# Designing a nanobody against a Paenibacillus VOC family protein

A methionine, with its long and flexible sulfur-containing side chain, sits just past a short loop in this site on a VOC family protein from Paenibacillus. The site spans strands, helices and loops, and the binder is a nanobody of 121 residues. All structures and outcomes here are computed, with a model judging each interface, and none is measured.

Target sequence: MEFHHIGMAVNNIKQYYNNYLMLFGFNEITPIKILESQKVKIAYAINNQGVKIELIEALDETSPAYNVLRRRNGGLYHLGFTTPELLKDIEMLKQIGFRVVSLGEDVAFLLAPTMELYELVED

Starting nanobody: QVQLQESGGGLVQPGGSLRLSCAASGRLPDDSVASWFRQAPGKEREFVAVAIFIWDITFYADSVQGRFTVSRDDAKNTVYLQMNSLKPEDTAVYYCAILIREGGVKWIEYWGQGTQVTVSA

A model of the two together, with the target as the first chain:
Amino acid sequence: MEFHHIGMAVNNIKQYYNNYLMLFGFNEITPIKILESQKVKIAYAINNQGVKIELIEALDETSPAYNVLRRRNGGLYHLGFTTPELLKDIEMLKQIGFRVVSLGEDVAFLLAPTMELYELVED
Amino acid sequence: QVQLQESGGGLVQPGGSLRLSCAASGRLPDDSVASWFRQAPGKEREFVAVAIFIWDITFYADSVQGRFTVSRDDAKNTVYLQMNSLKPEDTAVYYCAILIREGGVKWIEYWGQGTQVTVSA
């Protein structure tokens, strides 16, 4: 597994990027992309070391990110990793106390025993 | 030991709504995780929804996204599933499951007995 991104729920991608992340050396942002299955818009803010912040904006109240935005006014949401063997890594993580909370074809969300949210994306 | 009792199932017409309740016999820890599953006749049990209340994060199966909502009333130790725009394919026995941390490293899983939801003209 390789680290890929930090997911952050925001009210508005462009506003958050321009107002905050640019001040901390995140000088590149990818085009906004709609992920219909999760009901979100996303973009990656990237610094000169290749660190990616996935900025996540809810499309509507059905999004997993919606309650984070409504109750907490946004914030850090999850850690994202890539894996060539998604199902194998899921089984290993379950043995050490992780719990699968969402499973798609190429992506899974898991809850650590310490309650942190992890995303695994099959590459 | 926690006991769970589902209620609120019944017969409803397509397009209708139901609210299922899952009442716990004692106080649920703040870091408990609530899930809903369903099982239609002749099919395997399938995931419906999960709520991680301490982080305000919810996930839904694609088939119910936008129609179903999980919520909780802390004072009543009760978790809810609001089901809107019901379809015949939502017909199933609905089960709630509550995950409680044991010793900070393991999950103990408690299940209710299920409540029947029938959607038919």
């Amino acid at each position: 597994m390789e680290f890929h991104h930090i997911g952050m729920a925001v009210n508005n991608i462009k506003q958050y990027y321009n107002n905050y992340l640019m001040l901390f050396g995140f000088n590149e942002i990818t085009p906004i992309k709609i992920l219909e299955s999760q009901k979100v818009k996303i973009a990656y803010a990237i610094n000169n070391q290749g660190v990616k912040i996935e900025l996540i904006e809810a499309l509507d109240e059905t999004s997993p990110a919606y309650n984070v935005l409504r109750r907490r006014n946004g914030g850090l949401y999850h850690l994202g990793f890539t894996t060539p063997e998604l199902l194998k890594d899921i089984e290993m993580l379950k043995q050490i106390g992780f719990r699968v909370v969402s499973l798609g074809e190429d992506v899974a969300f898991l809850l650590a025993p310490t309650m942190e949210l992890y995303e695994l994306v099959e590459d | 030991q926690v006991q769970l009792q589902e209620s609120g199932g019944g017969l409803v017409q397509p397009g209708g709504s139901l609210r299922l309740s899952c009442a716990a016999s004692g106080r649920l820890p703040d870091d408990s995780v609530a899930s809903w599953f369903r099982q239609a006749p002749g099919k395997e049990r399938e995931f419906v929804a999960v709520a991680i209340f301490i982080w305000d994060i919810t996930f839904y199966a694609d088939s119910v996204q936008g129609r179903f909502t999980v919520s909780r009333d802390d004072a009543k130790n009760t978790v809810y599933l609001q089901m809107n725009s019901l379809k015949p394919e939502d017909t199933a026995v609905y089960y709630c499951a509550i995950l409680i941390r044991e010793g900070g490293v393991k999950w103990i899983e408690y299940w209710g007995q299920g409540t029947q939801v029938t959607v038919s003209a």

Numbering runs sequentially along each chain rather than following an antibody scheme. The substitutions named in each heading are made in the nanobody, on the baseline, meaning the best design so far. The first baseline is the starting sequence, which the model cannot place reliably on the target.

## Isoleucine in place of Val50, aspartate in place of Glu109

This pair is predicted to be advantageous and becomes the baseline. A definite pose emerges, with Ile50 in CDR2 resting against target Val101 and Asp109 in CDR3 forming a salt bridge with target Arg99. Both matches make chemical sense, one hydrophobic and one electrostatic, but their contributions cannot be separated.

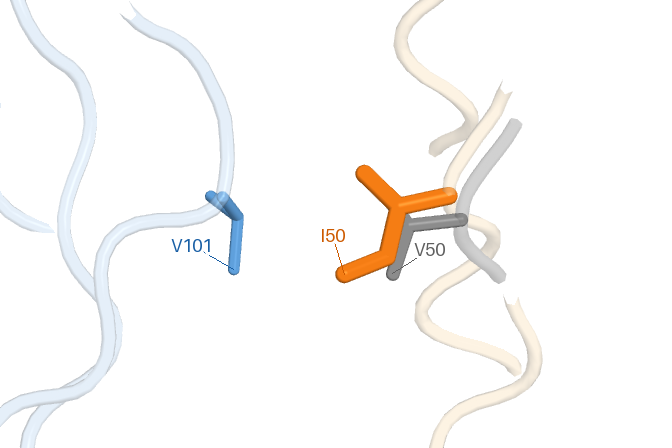
Isoleucine in place of Val50 beside target Val101, with the old side chain gray, the new one orange and target residues blue. Each close-up shows one of several predicted models, with close polar atoms joined by dashes; a bond that most other predictions lack is treated as absent in the text.

## Alanine in place of Gly104, methionine in place of Trp107

The design is inferior by the score and is dropped. In the baseline, CDR3's Gly104 only grazes target Pro113, while Trp107 lies against target Arg99, Leu111 and Met115 and hydrogen-bonds to the Gly97 backbone. The variant has no dependable pose. Methionine lacks both the broad ring and its hydrogen-bond donor, a plausible cause, though alanine may contribute.

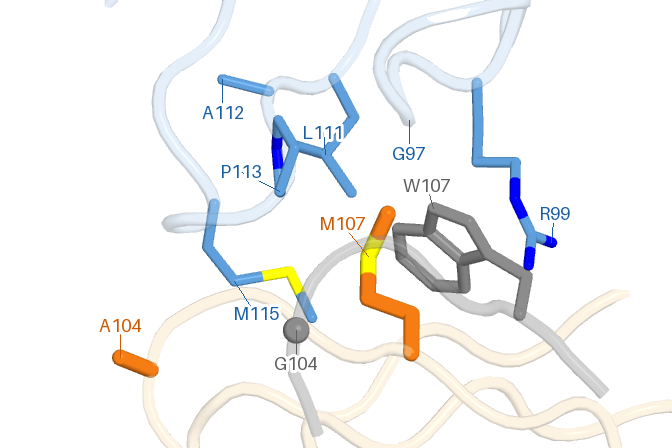
Methionine in place of Trp107 and alanine in place of Gly104, with target Gly97, Arg99, Leu111, Pro113 and Met115.

## Isoleucine in place of Thr58, valine in place of Glu102

These substitutions are predicted to be tolerated, with no real gain, so the baseline stays. Thr58 in CDR2 brushes target Pro64, and isoleucine adds only a glancing contact with target Asn67. Neither residue at CDR3 position 102 touches the target consistently, so the added hydrophobic surface seems to find little to cover.

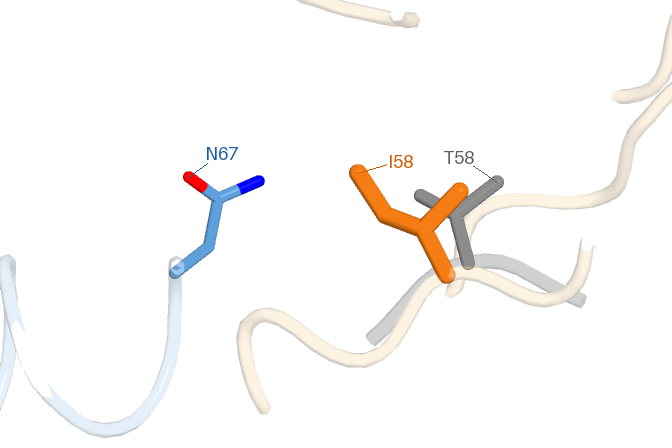
Isoleucine in place of Thr58, with target Asn67.

## Valine in place of Ile57, tyrosine in place of Leu99

The score is essentially unchanged, and neither substitution is kept. Ile57 in CDR2 fits against target Pro64, Val68 and Tyr77, and the smaller valine trades Val68 for Leu117 within the same hydrophobic patch. In CDR3, tyrosine leans on target Arg99 just as leucine does.

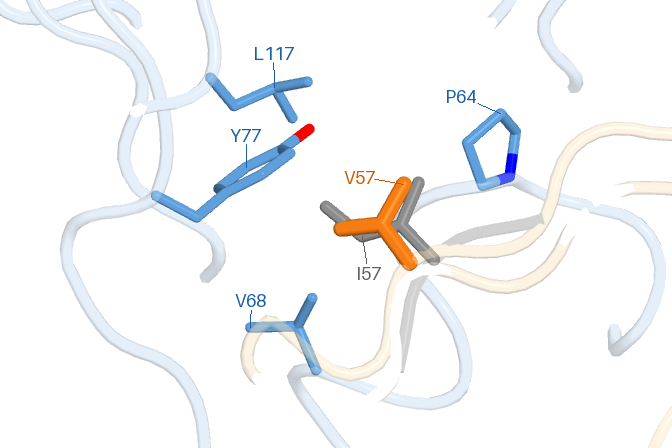
Valine in place of Ile57, with target Pro64, Val68, Tyr77 and Leu117.

## Serine in place of Val33, leucine in place of Phe59

This design is expected to be a much weaker binder and is discarded. The baseline's Phe59, in CDR2, spreads across target Val101, Ser102, Phe109 and Leu117, whereas Val33 in CDR1 just reaches target Leu111 and Met115. After substitution the pose is uncertain. Losing the aromatic ring looks the likelier cause, although serine also removes hydrophobic surface.

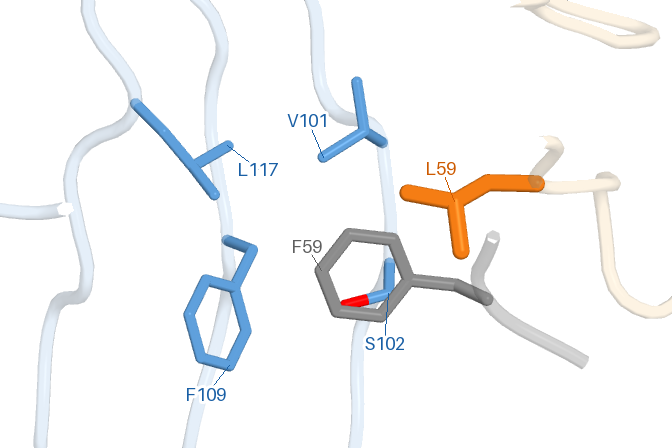
Leucine in place of Phe59, with target Val101, Ser102, Phe109 and Leu117.

## Phenylalanine in place of Trp107, alanine in place of Asp109

The combination is computed to be strongly unfavorable, leaving the baseline intact. Again the model finds no convincing pose. Phenylalanine cannot supply tryptophan's side-chain hydrogen bond to target Gly97, and alanine cannot pair with the charge of target Arg99. Either loss could unsettle CDR3.

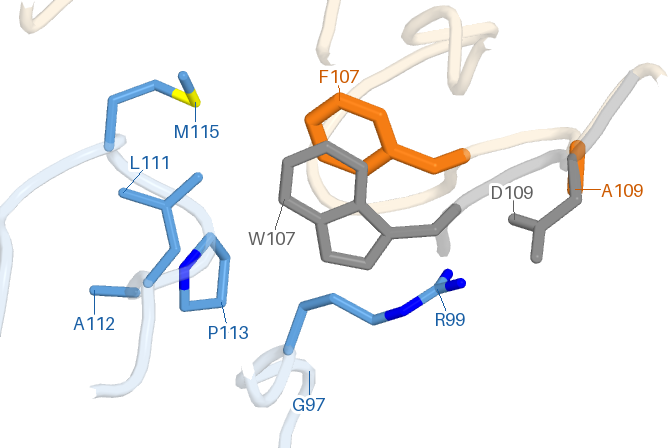
Phenylalanine in place of Trp107 and alanine in place of Asp109, overlaid on the baseline pose, with target Gly97, Arg99, Leu111 and Met115.

## Tryptophan in place of Leu99, asparagine in place of Gly104

Superior by the score, this design takes over as the baseline. Trp99 keeps leucine's contact with target Arg99 and extends to target Val101. Asn104 settles against target Thr114, where glycine merely skimmed Pro113, and the nanobody's Trp107 now reaches target Pro113. Fuller coverage by CDR3 probably explains the gain.

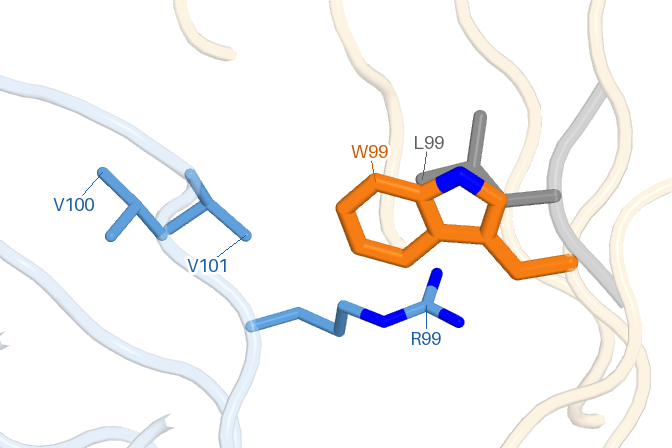
Tryptophan in place of Leu99, with target Arg99, Val100 and Val101.

## Leucine in place of Ile52, arginine in place of Asp56

These CDR2 substitutions are predicted to be damaging and are not kept. Leu52 retains target Leu111 and adds Leu117. Asp56, however, has a salt bridge with target Arg71 and a backbone hydrogen bond with target Val68. Arginine bonds to target Asn67 instead and puts a positive charge next to Arg71, a repulsion that may outweigh the extra packing.

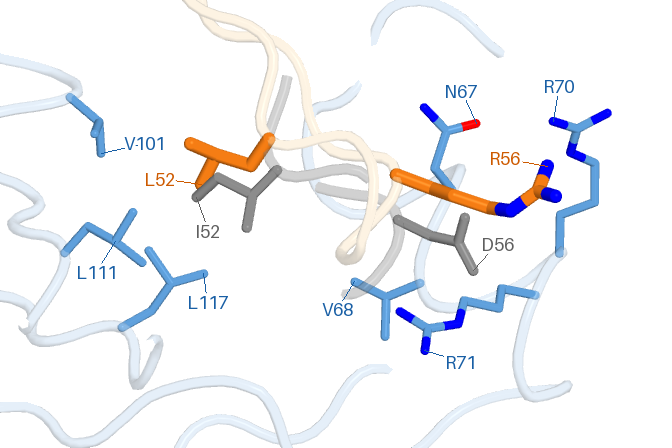
Arginine in place of Asp56 and leucine in place of Ile52, with target Asn67, Val68, Arg71, Leu111 and Leu117.

## Glutamate in place of Asp56, serine in place of Arg101

The computed effect is neutral, and the baseline stands. Glutamate preserves the salt bridge with target Arg71 and touches Arg72, but gives up the Val68 backbone bond. In CDR3, Ser101 hydrogen-bonds to the target's Pro113 backbone as arginine does, without its packing on Met115. Keeping the negative charge may be what makes this acceptable.

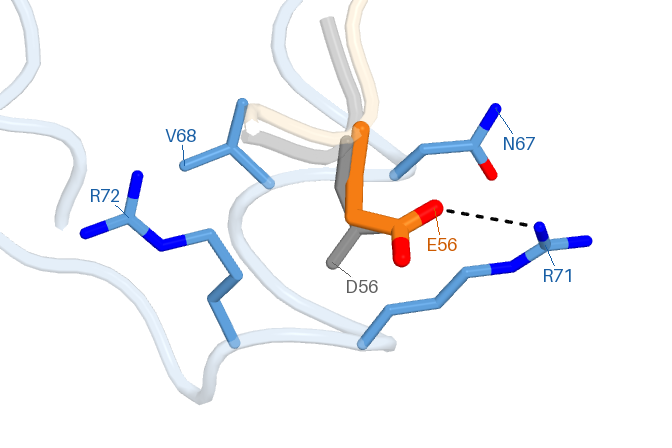
Glutamate in place of Asp56, with target Asn67, Val68, Arg71 and Arg72.

## Glycine in place of Asp31, leucine in place of Ile57

A weaker binder is expected here, so both are set aside. Asp31 in CDR1 rests on target Met115, which glycine hardly reaches. Leu57 keeps target Tyr77 but exchanges Leu117 for Val68, and the nanobody's Asn104 leaves target Thr114. Thinner packing around the target's methionine is one possible explanation.

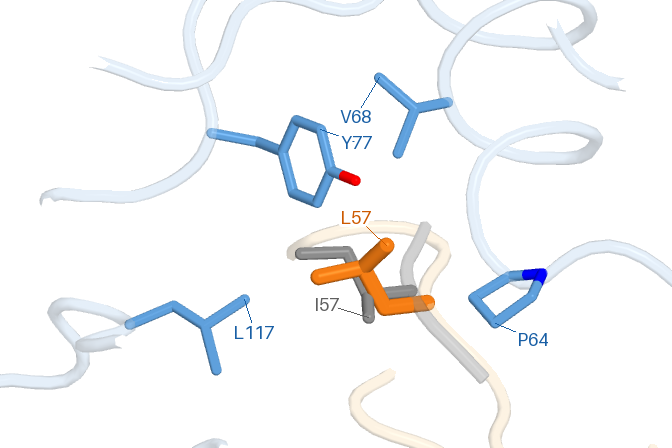
Leucine in place of Ile57, with target Pro64, Val68, Tyr77 and Leu117.

## Isoleucine in place of Thr58, phenylalanine in place of Asp109

This pair is predicted to be severely damaging and is rejected. No reliable pose remains. Thr58 has only light contacts with target Pro64 and Asn67, and isoleucine there was tolerated earlier. Suspicion therefore falls on Phe109 in the nanobody, which replaces the charged partner of target Arg99 with a bulky neutral ring.

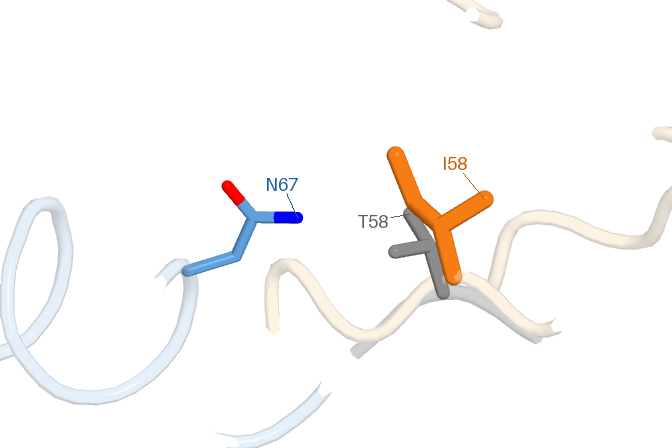
Isoleucine in place of Thr58, with target Asn67.

## Arginine in place of Trp55, proline in place of Arg101

The result is computed to be favorable, and both substitutions enter the baseline. Trp55 in CDR2 lies against target Arg72 and Met115 and hydrogen-bonds to the Met115 backbone. Arg55 keeps that bond and adds one to the Tyr77 backbone, as suits a side chain with several donors. Pro101 loses arginine's bond to target Pro113 and makes only faint contact, but the nanobody's Val33 and Ile54 close in on target Met115. Proline might help by stiffening CDR3.

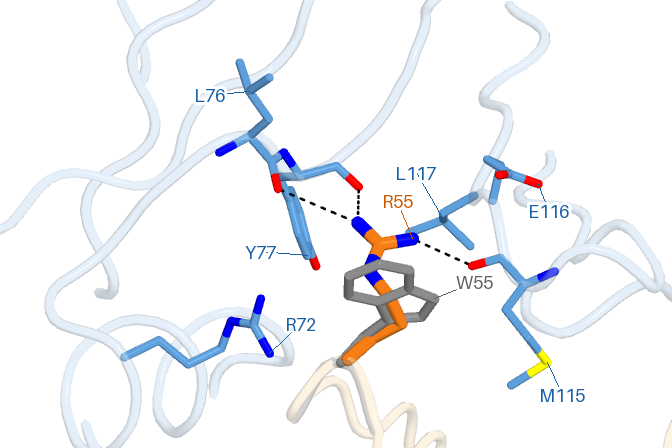
Arginine in place of Trp55, with target Arg72, Leu76, Tyr77 and Met115.

## Valine in place of Arg55, isoleucine in place of Thr58

By the score this design is inferior, and it goes no further. Valine bonds to target Arg72 through its backbone, but its side chain cannot replace arginine's hydrogen bonds to the Tyr77 and Met115 backbone. The nanobody's Ile54 also leaves target Met115. Position 58 stays peripheral, which points to position 55 as the likely cause.

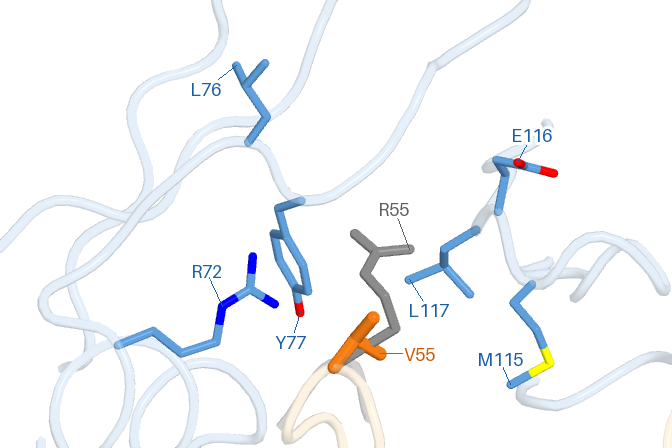
Valine in place of Arg55, with target Arg72, Leu76, Tyr77 and Met115.

## Leucine in place of Thr58, glutamate in place of Pro101

The baseline is retained because this pair is computed to be unfavorable. Locally, contact improves: Leu58 packs against target Asn67 and Glu101 against target Pro113. Elsewhere, despite some new contacts, Val33, Asn104 and Trp107 lose target Met115, Thr114 and Leu111, respectively. A shift in how the loops sit may cost more than the new packing provides.

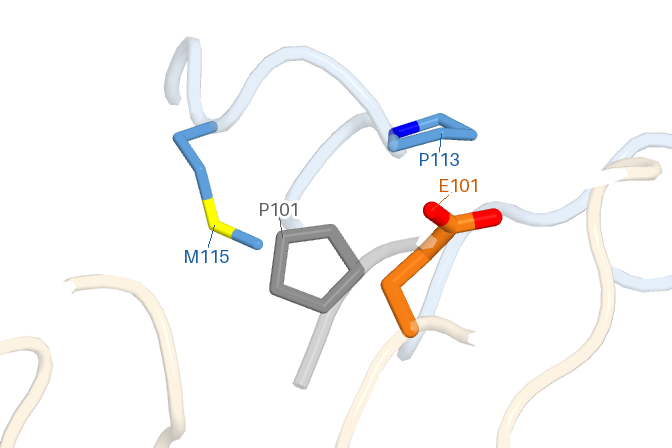
Glutamate in place of Pro101, with target Pro113 and Met115.

## Lysine in place of Arg55, glutamate in place of Asp56

Together these are predicted to be damaging, and neither is adopted. Lys55 gains a salt bridge with target Glu116 and keeps the Met115 backbone bond, but loses the one to Tyr77. Asp56 now pairs with both target Arg71 and Arg72, whereas glutamate pairs only with Arg71. The nanobody's Ile54 loses contacts too. Charge is conserved, so side-chain geometry appears to matter.

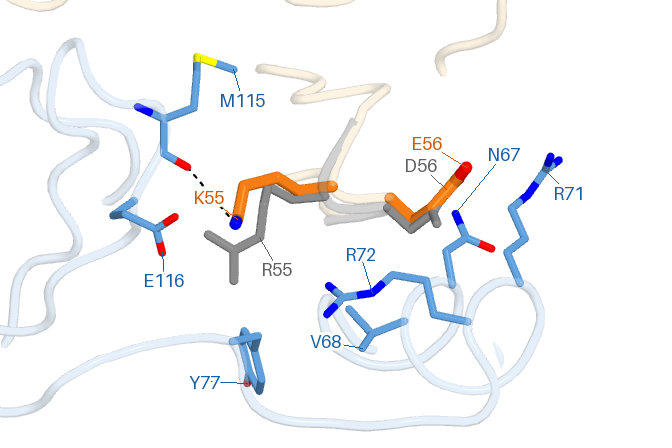
Glutamate in place of Asp56 and lysine in place of Arg55, with target Arg71, Arg72, Tyr77, Met115 and Glu116.

## Asparagine in place of Asp31, threonine in place of Val105

This design is expected to be a stronger binder and becomes the baseline. Asn31 rests on target Met115 as aspartate does, and Thr105 in CDR3 skims target Ile96, Gly97 and Pro113 as valine does, so their own contacts do not explain the gain. Elsewhere, Ile57 packs against target Pro64 and Pro101 against target Pro113 and Met115, suggesting a snugger fit.

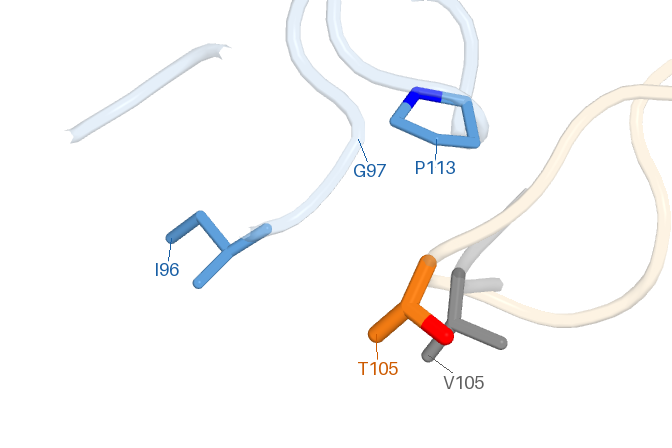
Threonine in place of Val105, with target Ile96, Gly97 and Pro113.

## Phenylalanine in place of Ile57, asparagine in place of Thr105

The score ranks this design as inferior, so it is dropped. Phe57 keeps target Val68, Tyr77 and Leu117 but loses Pro64, as does the nanobody's Phe59. Arg55 also loses its bonds to the target's Leu76 and Tyr77 backbone. Asn105 makes the same light contacts as threonine, so the likelier problem is the larger ring displacing CDR2.

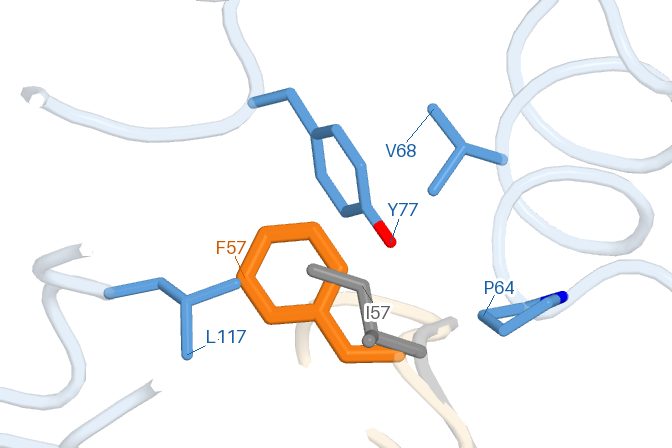
Phenylalanine in place of Ile57, with target Pro64, Val68, Tyr77 and Leu117.

## Leucine in place of Phe59, phenylalanine in place of Trp107

These substitutions are computed to be highly unfavorable and are discarded. Leu59 keeps target Pro64 and Val101 but falls short of Ser102, Phe109 and Leu117, and neighboring Ile57 loses target Pro64 and Val68. Phe107 preserves tryptophan's packing partners but exchanges the bond to target Gly97 for a backbone bond to Arg99. Each substitution appeared in an earlier steep decline, though neither is tested alone.

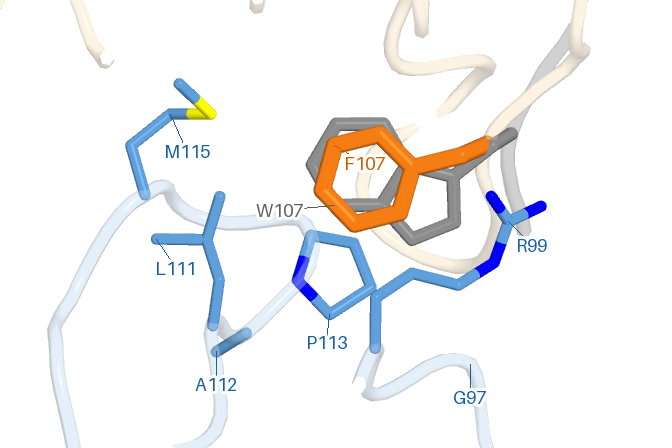
Phenylalanine in place of Trp107, with target Gly97, Arg99, Leu111, Ala112, Pro113 and Met115.

## What this target wants from a binder

The best design carries Asn31, Ile50, Arg55, Trp99, Pro101, Asn104, Thr105 and Asp109. It has a confidently modelled interface and is predicted to be far superior to the start.

Final nanobody: QVQLQESGGGLVQPGGSLRLSCAASGRLPDNSVASWFRQAPGKEREFVAIAIFIRDITFYADSVQGRFTVSRDDAKNTVYLQMNSLKPEDTAVYYCAIWIPEGNTKWIDYWGQGTQVTVSA

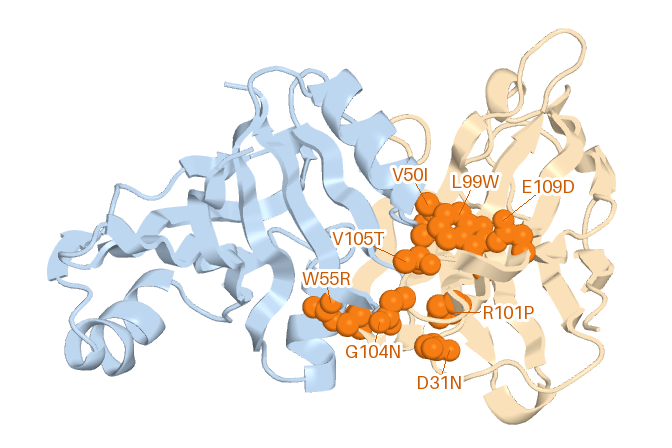
The whole final complex, with the target pale blue, the nanobody pale orange and side chains that differ from the start as orange spheres.

The predictions favor an interface carried mainly by CDR2 and CDR3, although paired substitutions leave individual credit uncertain. Large aromatics suit the target's hydrophobic strands: Phe59 over target Val101, Phe109 and Leu117, and Trp107 over target Leu111 and Met115, with a hydrogen bond to Gly97. Position 57 suits a compact branched side chain, while Ile50, Ile52 and Trp99 add packing. The nanobody's Asn31, Val33, Ile54 and Pro101 gather around target Met115.

The favored polar contacts are Asp109 with target Arg99, Asp56 with target Arg71 and Arg72, and Arg55 with the backbone of target Leu76, Tyr77 and Met115. The predictions argue against shrinking the aromatics at 59 and 107, removing the charge at 109, reversing it at 56, putting valine or lysine at 55, or forcing a ring into 57. Extra hydrophobic bulk at peripheral positions 58 and 102 shows no computed benefit.